# A helical minibinder against a Vibrio DUF3024 protein

The starting design is a 67-residue minibinder that lays two helices against its target, a DUF3024 domain-containing protein from Vibrio.

Target sequence: MSVVNLILHQLEKAAELACHRRNQNLPFEVGTANYAVVEQGVVFMQNHYKMDSNHSDYSSVVAKITYTEHPLYWSLWLRQETQGTETWIPYEYLSGSRTLKEVIEVVVMDPHNSIWFQK

Starting design: NSSSEENLEDLIIFLREVMELMRKMANSATPEEKARYLKIIEQVVEEFIRISIELAELEAEEEEAQQ

Computed backbone of the complex, before any changes:
């Protein structure tokens, strides 16, 4: 069933808003927030500018929001690298919510500086 | 206004999904199957209304912050 397309489209709009709000408040030197749609979710990434490269950008995947339906529930995950292995771990301070707005506000505000500025 | 165009697109996607579920319900062979589709429709409608309100609140807060 294509019910996923409806919810995913709404999530994409929320992710675009989140990245826009992040970018309004970020110094140029830290790069830009962006997102991509994946199966049943969105991933967030930080685009970086490196001083000693040929100005090629690179992206670091930092977080994702996934959802389940009936009832609609949103989960927030952080990208973590441990000893060369990358995994998704639940965001400790808000692993999920019935309210998309609550999850989006956490991504935007990053109150513990652990979503966008890892390591 | 691109926000209005996006809202219209969202409404079209929503209506298309509901209409497809209604079509499946109309083509169902048993009352039990029809009732199951009706419950799915009710859930889809409730979920879309709720997320639409949340998005509208987020958009309104962004517009107010820019005034």
């Amino acid at each position: 069933m294509s019910v996923v397309n409806l919810i995913l489209h709404q999530l994409e709009k929320a992710a675009e808003l989140a990245c826009h709000r992040r970018n309004q408040n970020l110094p140029f030197e830290v790069g830009t927030a962006n997102y991509a749609v994946v199966e049943q979710g969105v991933v967030f990434m930080q685009n970086h500018y490196k001083m000693d490269s040929n100005h090629s950008d690179y992206s670091s995947v930092v977080a994702k929001i996934t959802y389940t339906e009936h009832p609609l529930y949103w989960s927030l995950w952080l990208r973590q690298e441990t000893q060369g292995t990358e995994t998704w771990i639940p965001y400790e301070y808000l692993s999920g919510s019935r309210t998309l707005k609550e999850v989006i506000e956490v991504v935007v505000m990053d109150p513990h500086n652990s979503i966008w500025f890892q390591k | 206004n691109s926000s209005s165009e996006e809202n219209l697109e969202d409404l079209i996607i929503f209506l298309r999904e509901v209409m497809e579920l209604m079509r499946k319900m109309a083509n169902s062979a048993t009352p039990e199957e029809k009732a199951r589709y009706l419950k799915i429709i009710e859930q889809v409608v409730e979920e879309f209304i709720r997320i639409s309100i949340e998005l509208a609140e987020l958009e309104a807060e962004e517009e107010e912050a820019q005034q």

On the binder's first helix, Phe14 rests on target Leu6, while Asp10 makes polar contacts with target His9, Gln10 and Lys13. The second helix runs from target His70 and Leu72, past target Leu100 and Lys101, to target His20 and Arg21.

All structures here are predicted, and every outcome comes from a computed assessment of their interfaces, not from measurement. Each design is made from and compared with the best so far, called the template. Residues belong to the binder unless marked as the target's.

## The middle of the interface and the target's His70 loop

What happens when Glu17Lys, Leu21Phe and Ile51Leu are made together? The design scores below the template. Ile51 originally sits against target Gln10, Trp74 and Leu100, where leucine's different branching might fit less well. The variant cannot be placed reliably, however, so its contacts offer no explanation.

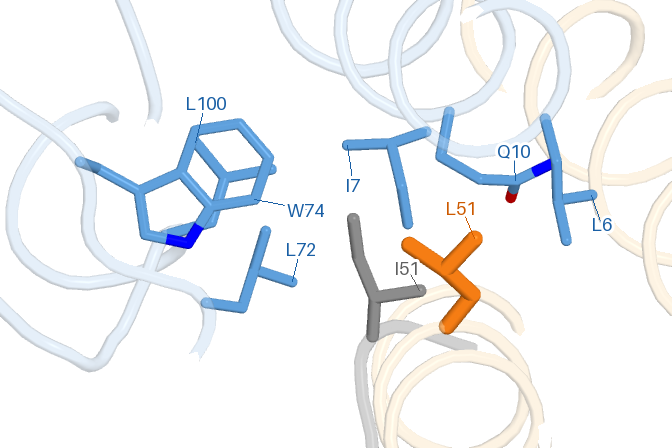
Ile51Leu is overlaid on the template's pose near target Gln10, Trp74 and Leu100, with the old side chain gray, the new one orange and target residues blue. Throughout, dashed lines are the polar contacts of just the one model drawn; a bond that most other predictions lack is treated as absent in the text.

How does Asp10Glu fare alongside Leu21Met? The modelled interaction gets much weaker. In the template, Asp10 hydrogen-bonds to target His9 and Gln10 and forms a salt bridge with target Lys13, while Leu21 has no lasting contact. Glutamate keeps the charge and adds length, but without a dependable pose the cause stays open.

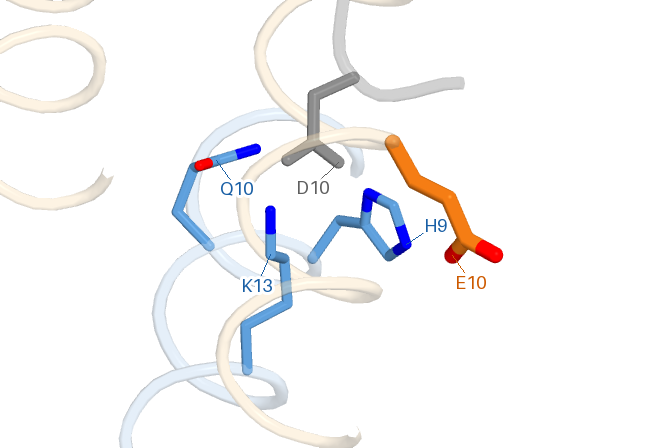
Asp10Glu is overlaid on the template's pose beside target His9, Gln10 and Lys13.

What follows from Ile13Leu, Glu17Ser and Glu47Asn? This design scores above the template and replaces it. Leu13 lies against target His9, where isoleucine only grazed target Leu6, and Ser17 brushes target Val3. Asn47 gives up hydrogen bonds to the backbone of target His70 and Leu72 but still rests on the latter. Leu21 now reaches target Val3 and Gln43 hydrogen-bonds to target His70, which may help offset that loss.

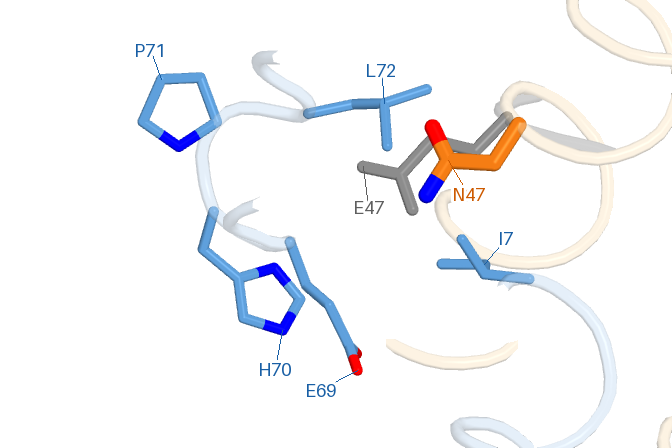
Glu47Asn is shown with target Glu69, His70, Pro71 and Leu72.

## The target's Lys101 region and the ends of its first helix

Where do Arg36Glu, Ile40His and Glu54Phe leave the design? It scores about level with the template, which is kept. Position 36 stays out of contact, and His40 gains a hydrogen bond to target His70. Phe54 cannot hydrogen-bond to the backbone of target Leu100 and Lys101 as glutamate does, but it lies against both and against target Ile104. Gains and losses may cancel.

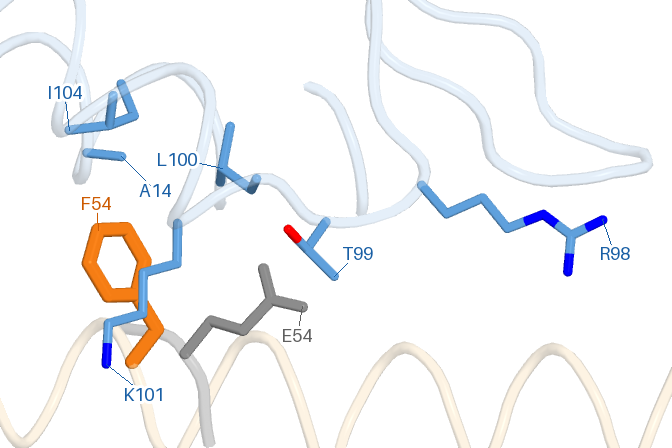
Glu54Phe is shown with target Leu100, Lys101 and Ile104.

What do Arg16Glu, Ser17Ala and Glu62Val do? The modelled interaction gets much stronger, and all three are carried forward. Glu16 only skims target Ser2, but Ala17 settles against target Ser2 and Val3, and Glu20 gains hydrogen bonds to that serine. Val62 trades a hydrogen bond to target His20 for packing across target Leu17, His20 and Arg21, while its backbone bonds to target Gln24. Compact nonpolar side chains seem to suit both ends of this target helix, though their contributions cannot be separated.

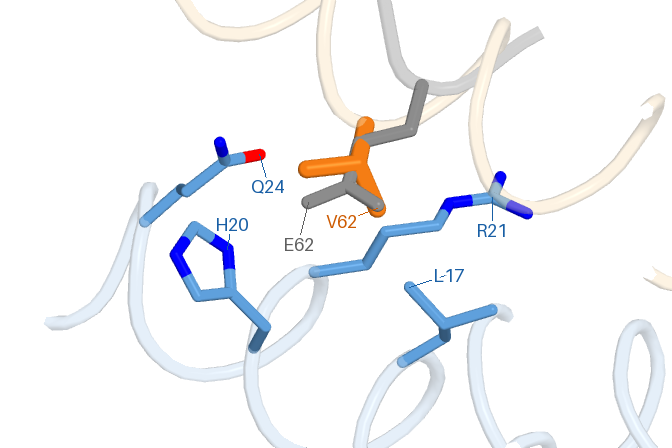
Glu62Val is shown with target Leu17, His20, Arg21 and Gln24.

How does a design with Glu20Met, Arg50Gln and Glu59Arg compare? It scores below the template. Met20 loses the hydrogen bonds to target Ser2, and Arg59 loses glutamate's contact with target Leu17. Gln50 gains packing against target Lys101, apparently too little to compensate.

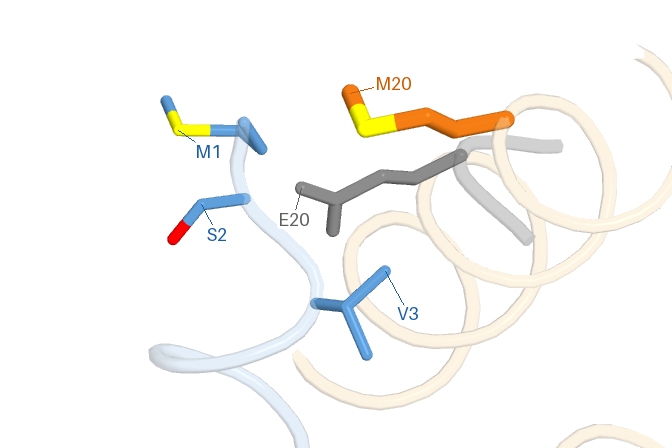
Glu20Met is shown near target Met1, Ser2 and Val3, with the old binder overlaid on the new pose.

What is the effect of Asp10Ser, Phe48Met and Glu54Asp? The modelled interaction becomes far weaker. Ser10 loses the salt bridge to target Lys13, and Met48 touches target Leu6 but no longer target Gln10. Asp54 keeps the hydrogen bond to the backbone of target Lys101 and loses the one to target Leu100, plausibly because it is shorter. Any of the three could contribute.

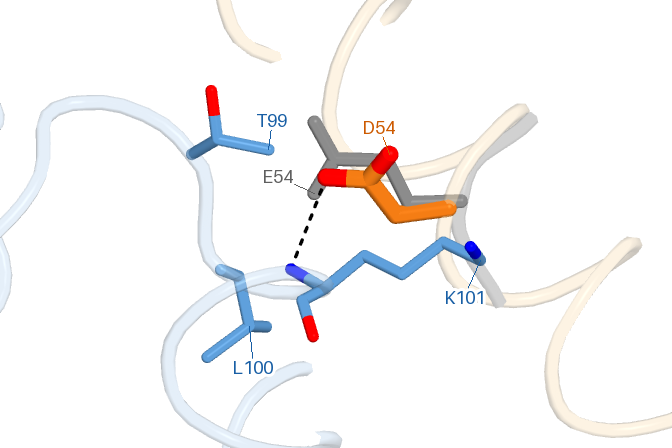
Glu54Asp is shown with target Thr99, Leu100 and Lys101.

## Around target Leu6 and His9

What comes of pairing Asp10Gly with Ile40His? The design scores above the template and takes its place. Gly10 gives up aspartate's bonds to target His9 and Lys13, but the backbone of Glu6 now bonds to target His9, and Leu13 reaches target Asn5. His40 rests on target His70, as isoleucine did. Having no side chain at position 10 may let the helix settle in a way that serine does not, although His40 could share the credit.

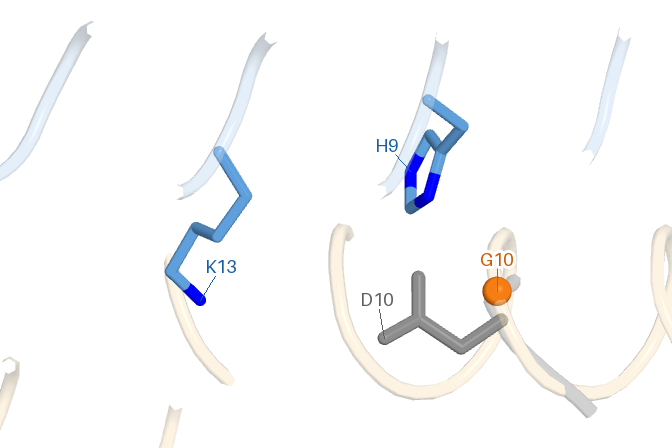
Asp10Gly is shown with target His9 and Lys13.

How do Phe14Leu and Phe48Ile change things? The design falls far below the template. Both phenylalanines press on target Leu6, and the variant has no trustworthy placement. Since the replacements are also hydrophobic, the size or flat shape of at least one ring probably matters.

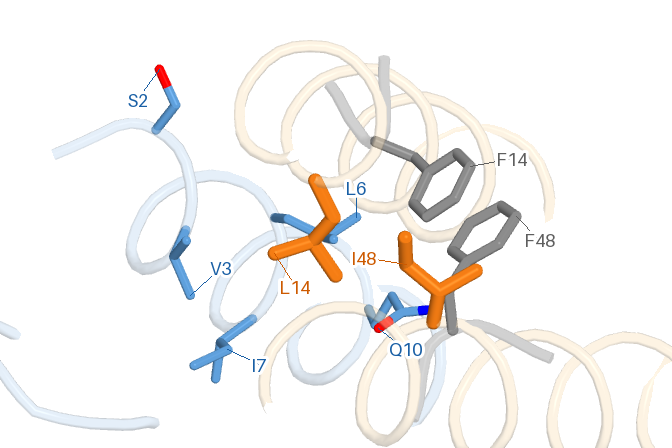
Phe14Leu and Phe48Ile are overlaid on the template's pose near target Val3, Leu6 and Gln10.

## Along the binder's second helix

What results from Ser3Glu, Phe48Leu and Leu58Glu? The modelled interaction gets much weaker, and the binder sits differently. Leu48 loses target Leu6, while Glu3 just brushes target His70. Where leucine lay against target Lys101 and Ile104, Glu58 instead forms a salt bridge with target Arg98. The new charge pair seems a poor exchange for the lost nonpolar contacts.

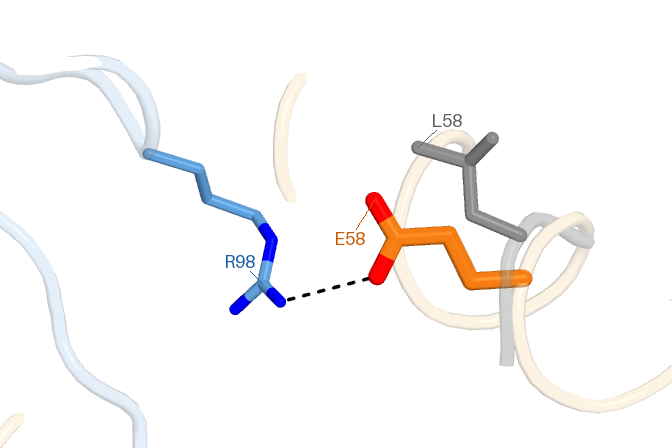
Leu58Glu is shown near target Arg98, with the old binder overlaid on the new pose.

Where does a design with Phe14Trp, Leu21Phe and Glu61Asp land? It scores far below the template. Trp14 still meets target Leu6, but Leu13 loses target Asn5 and Leu6, perhaps displaced by the larger ring. Phe21 finds no steady partner. Asp61 keeps the salt bridge to target Arg21 and loses the one to target Lys101.

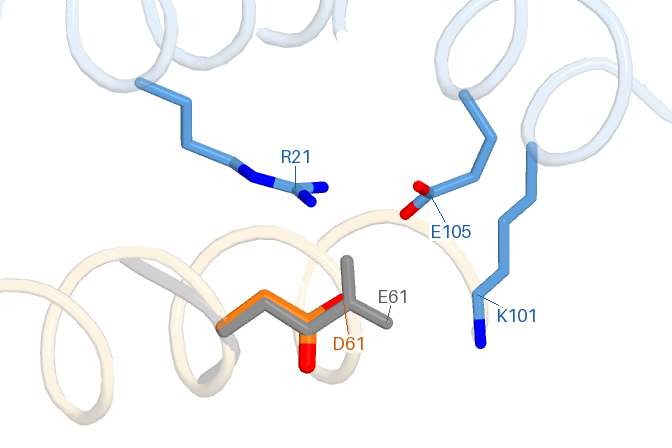
Glu61Asp is shown with target Arg21, Lys101 and Glu105.

What happens with Glu6Leu, Leu55Tyr and Glu59Asp? A much weaker modelled interaction results. Positions 6 and 59 both lose their salt bridges to target Lys13. Leu55 fits against target Gln10, Lys13 and Ala14, whereas tyrosine lies against target Lys13 and Leu17, suggesting that it is too bulky for the original spot.

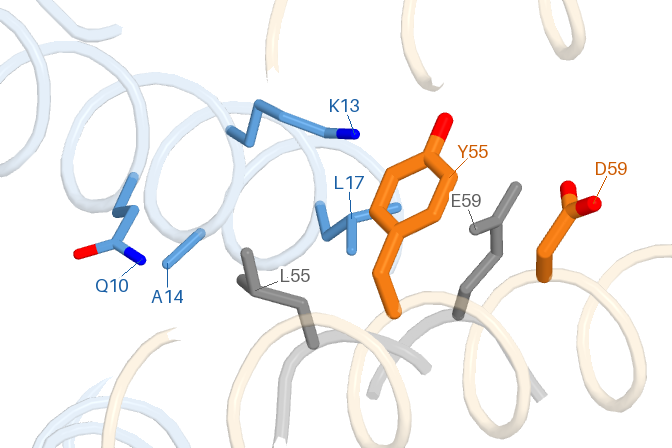
Leu55Tyr and Glu59Asp are shown with target Gln10, Lys13, Ala14 and Leu17.

How do Glu9Gln, Phe14Met and Ile51Tyr fare? Together they score far below the template. The original residues touch target His9, Leu6 and Gln10, respectively. Losing the ring at position 14 or crowding position 51 could be responsible, but the predicted pose is too uncertain to tell.

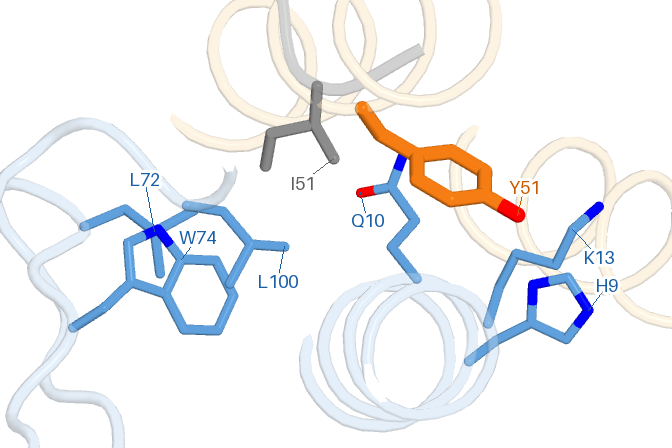
Ile51Tyr is overlaid on the template's pose near target Gln10, Leu72, Trp74 and Leu100.

## Around target Lys13 and Arg21

What do Glu6Asp, Glu57Leu and Glu61Lys bring? The modelled interaction is essentially unchanged, and the template stays. Asp6 preserves the salt bridge to target Lys13. Leu57 and Lys61 lose their positions' salt bridges yet still lean on target Lys101 and Arg21, respectively, so those charge pairs appear dispensable. Removing a negative charge near target Glu105 may offset some of the loss.

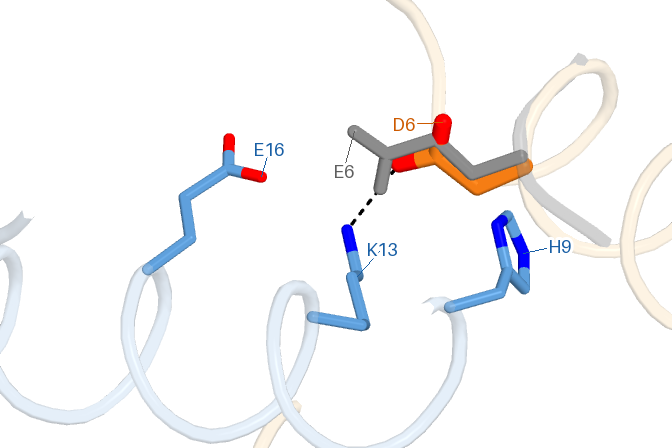
Glu6Asp is shown with target His9, Lys13 and Glu16.

What about Glu6Ser with Gln43Glu? The design roughly ties with the template and is not adopted. Ser6 loses both the attraction to target Lys13 and the likely repulsion from target Glu16, while its backbone still bonds to target His9. Glu43 turns a faint contact with target His70 into a hydrogen bond, with no net gain for the pair.

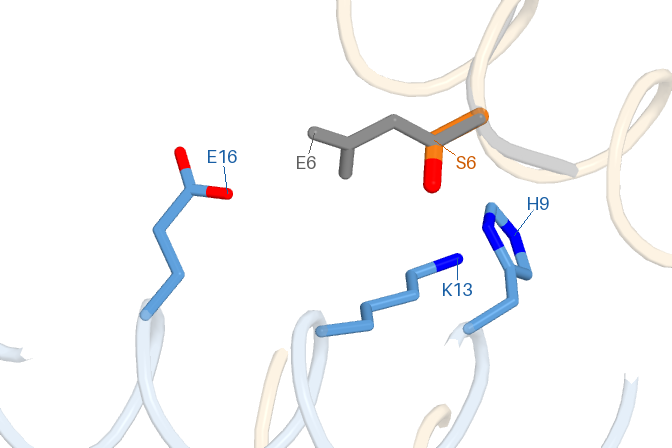
Glu6Ser is shown with target His9, Lys13 and Glu16.

How does the binder respond to Leu13Lys, His40Lys and Glu61His? Its modelled interaction gets far weaker. Lys13 keeps target His9 and reaches target Met1, but leaves target Asn5 and Leu6. Lys40 loses target His70, and His61 touches target Arg21 without a salt bridge. Ala17 and Glu20 also lose contacts with target Ser2, so a charge at position 13 may unsettle the first helix.

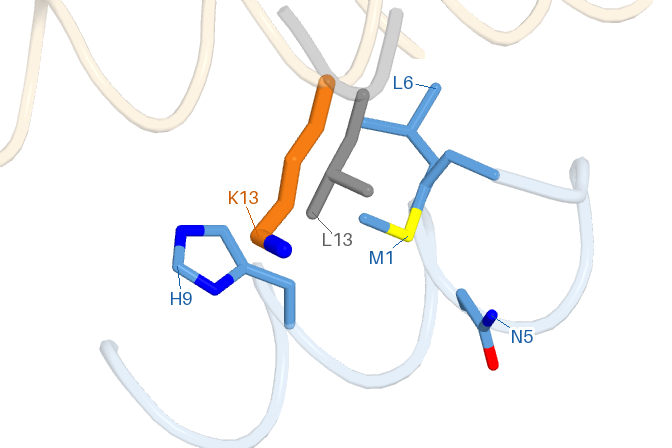
Leu13Lys is shown with target Met1, Asn5, Leu6 and His9.

What is the outcome of Glu16Asp, Leu58Met and Glu61Ser? The design scores on a par with the template, which is retained. Asp16 skims target Ser2 as before. Met58 keeps target Lys101 and Ile104 and adds target Ala14, Leu17 and Leu100, while Ser61 stays against target Arg21 without glutamate's salt bridges. The broader packing may balance that loss, or neither may matter much.

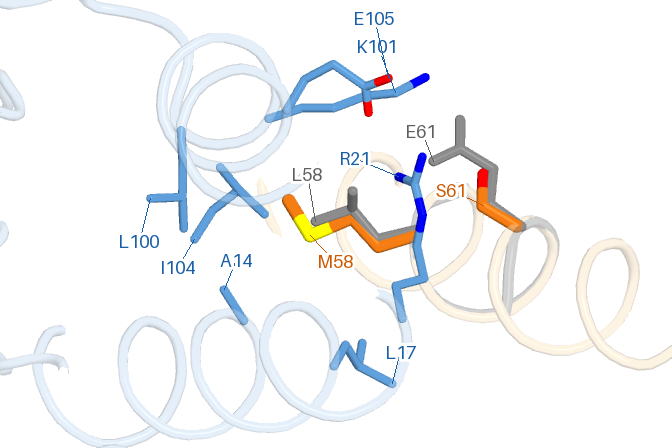
Leu58Met and Glu61Ser are shown with target Ala14, Leu17, Arg21, Leu100, Lys101 and Ile104.

Where do Ser3Glu, Phe14Gln and Val62Asn take the design? It scores far below the template. Ser3 has no steady contact to lose, but Phe14 covers target Leu6, and Val62 lies across target Leu17, His20 and Arg21. Polar amides probably suit these surfaces less well, though no reliable pose is available to confirm it.

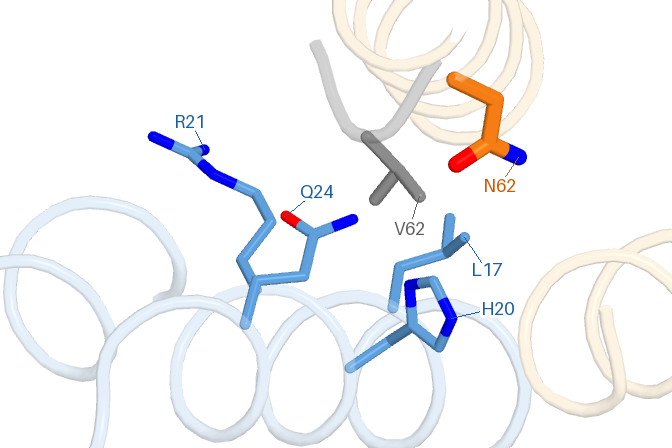
Val62Asn is overlaid on the template's pose near target Leu17, His20, Arg21 and Gln24.

## The whole interface

The best design overall carries Asp10Gly, Ile13Leu, Arg16Glu, Glu17Ala (by way of serine), Ile40His, Glu47Asn and Glu62Val. It scores far above the starting design, and its interface is predicted with confidence.

Final design: NSSSEENLEGLILFLEAVMELMRKMANSATPEEKARYLKHIEQVVENFIRISIELAELEAEVEEAQQ

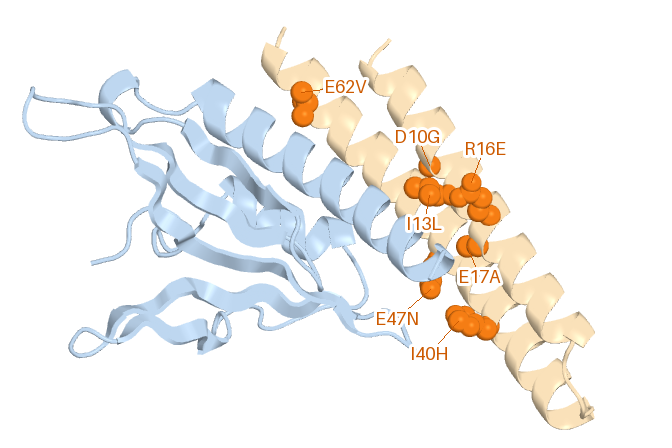
The final complex shows the target in pale blue and the binder in pale orange, with side chains that differ from the start as orange spheres.

The predictions favor a nonpolar center, with Phe14 and Phe48 on target Leu6, Leu13 beside them, and Ile51 and Leu55 along target Gln10. Position 58 suits leucine or methionine against target Lys101 and Ile104. Around this center they favor small residues: glycine at 10, alanine at 17 against target Ser2 and Val3, and valine at 62 against target Leu17, His20 and Arg21.

At the edges, the favored arrangement has Glu20 bonding to target Ser2, His40 and Asn47 on the target's His70 loop, and Glu59 paired with target Lys13. Glu54 reaches the backbone of target Leu100 and Lys101, though a design with phenylalanine there holds level. The salt bridges from positions 6, 57 and 61 appear optional.

Because the substitutions come in groups, these preferences are inferences. The most consistent warning is against replacing Phe14 or Phe48, since every design that does so scores far below its template. The predictions also disfavor designs with lysine at 13, glutamate at 58, or bulky tyrosine at 51 or 55.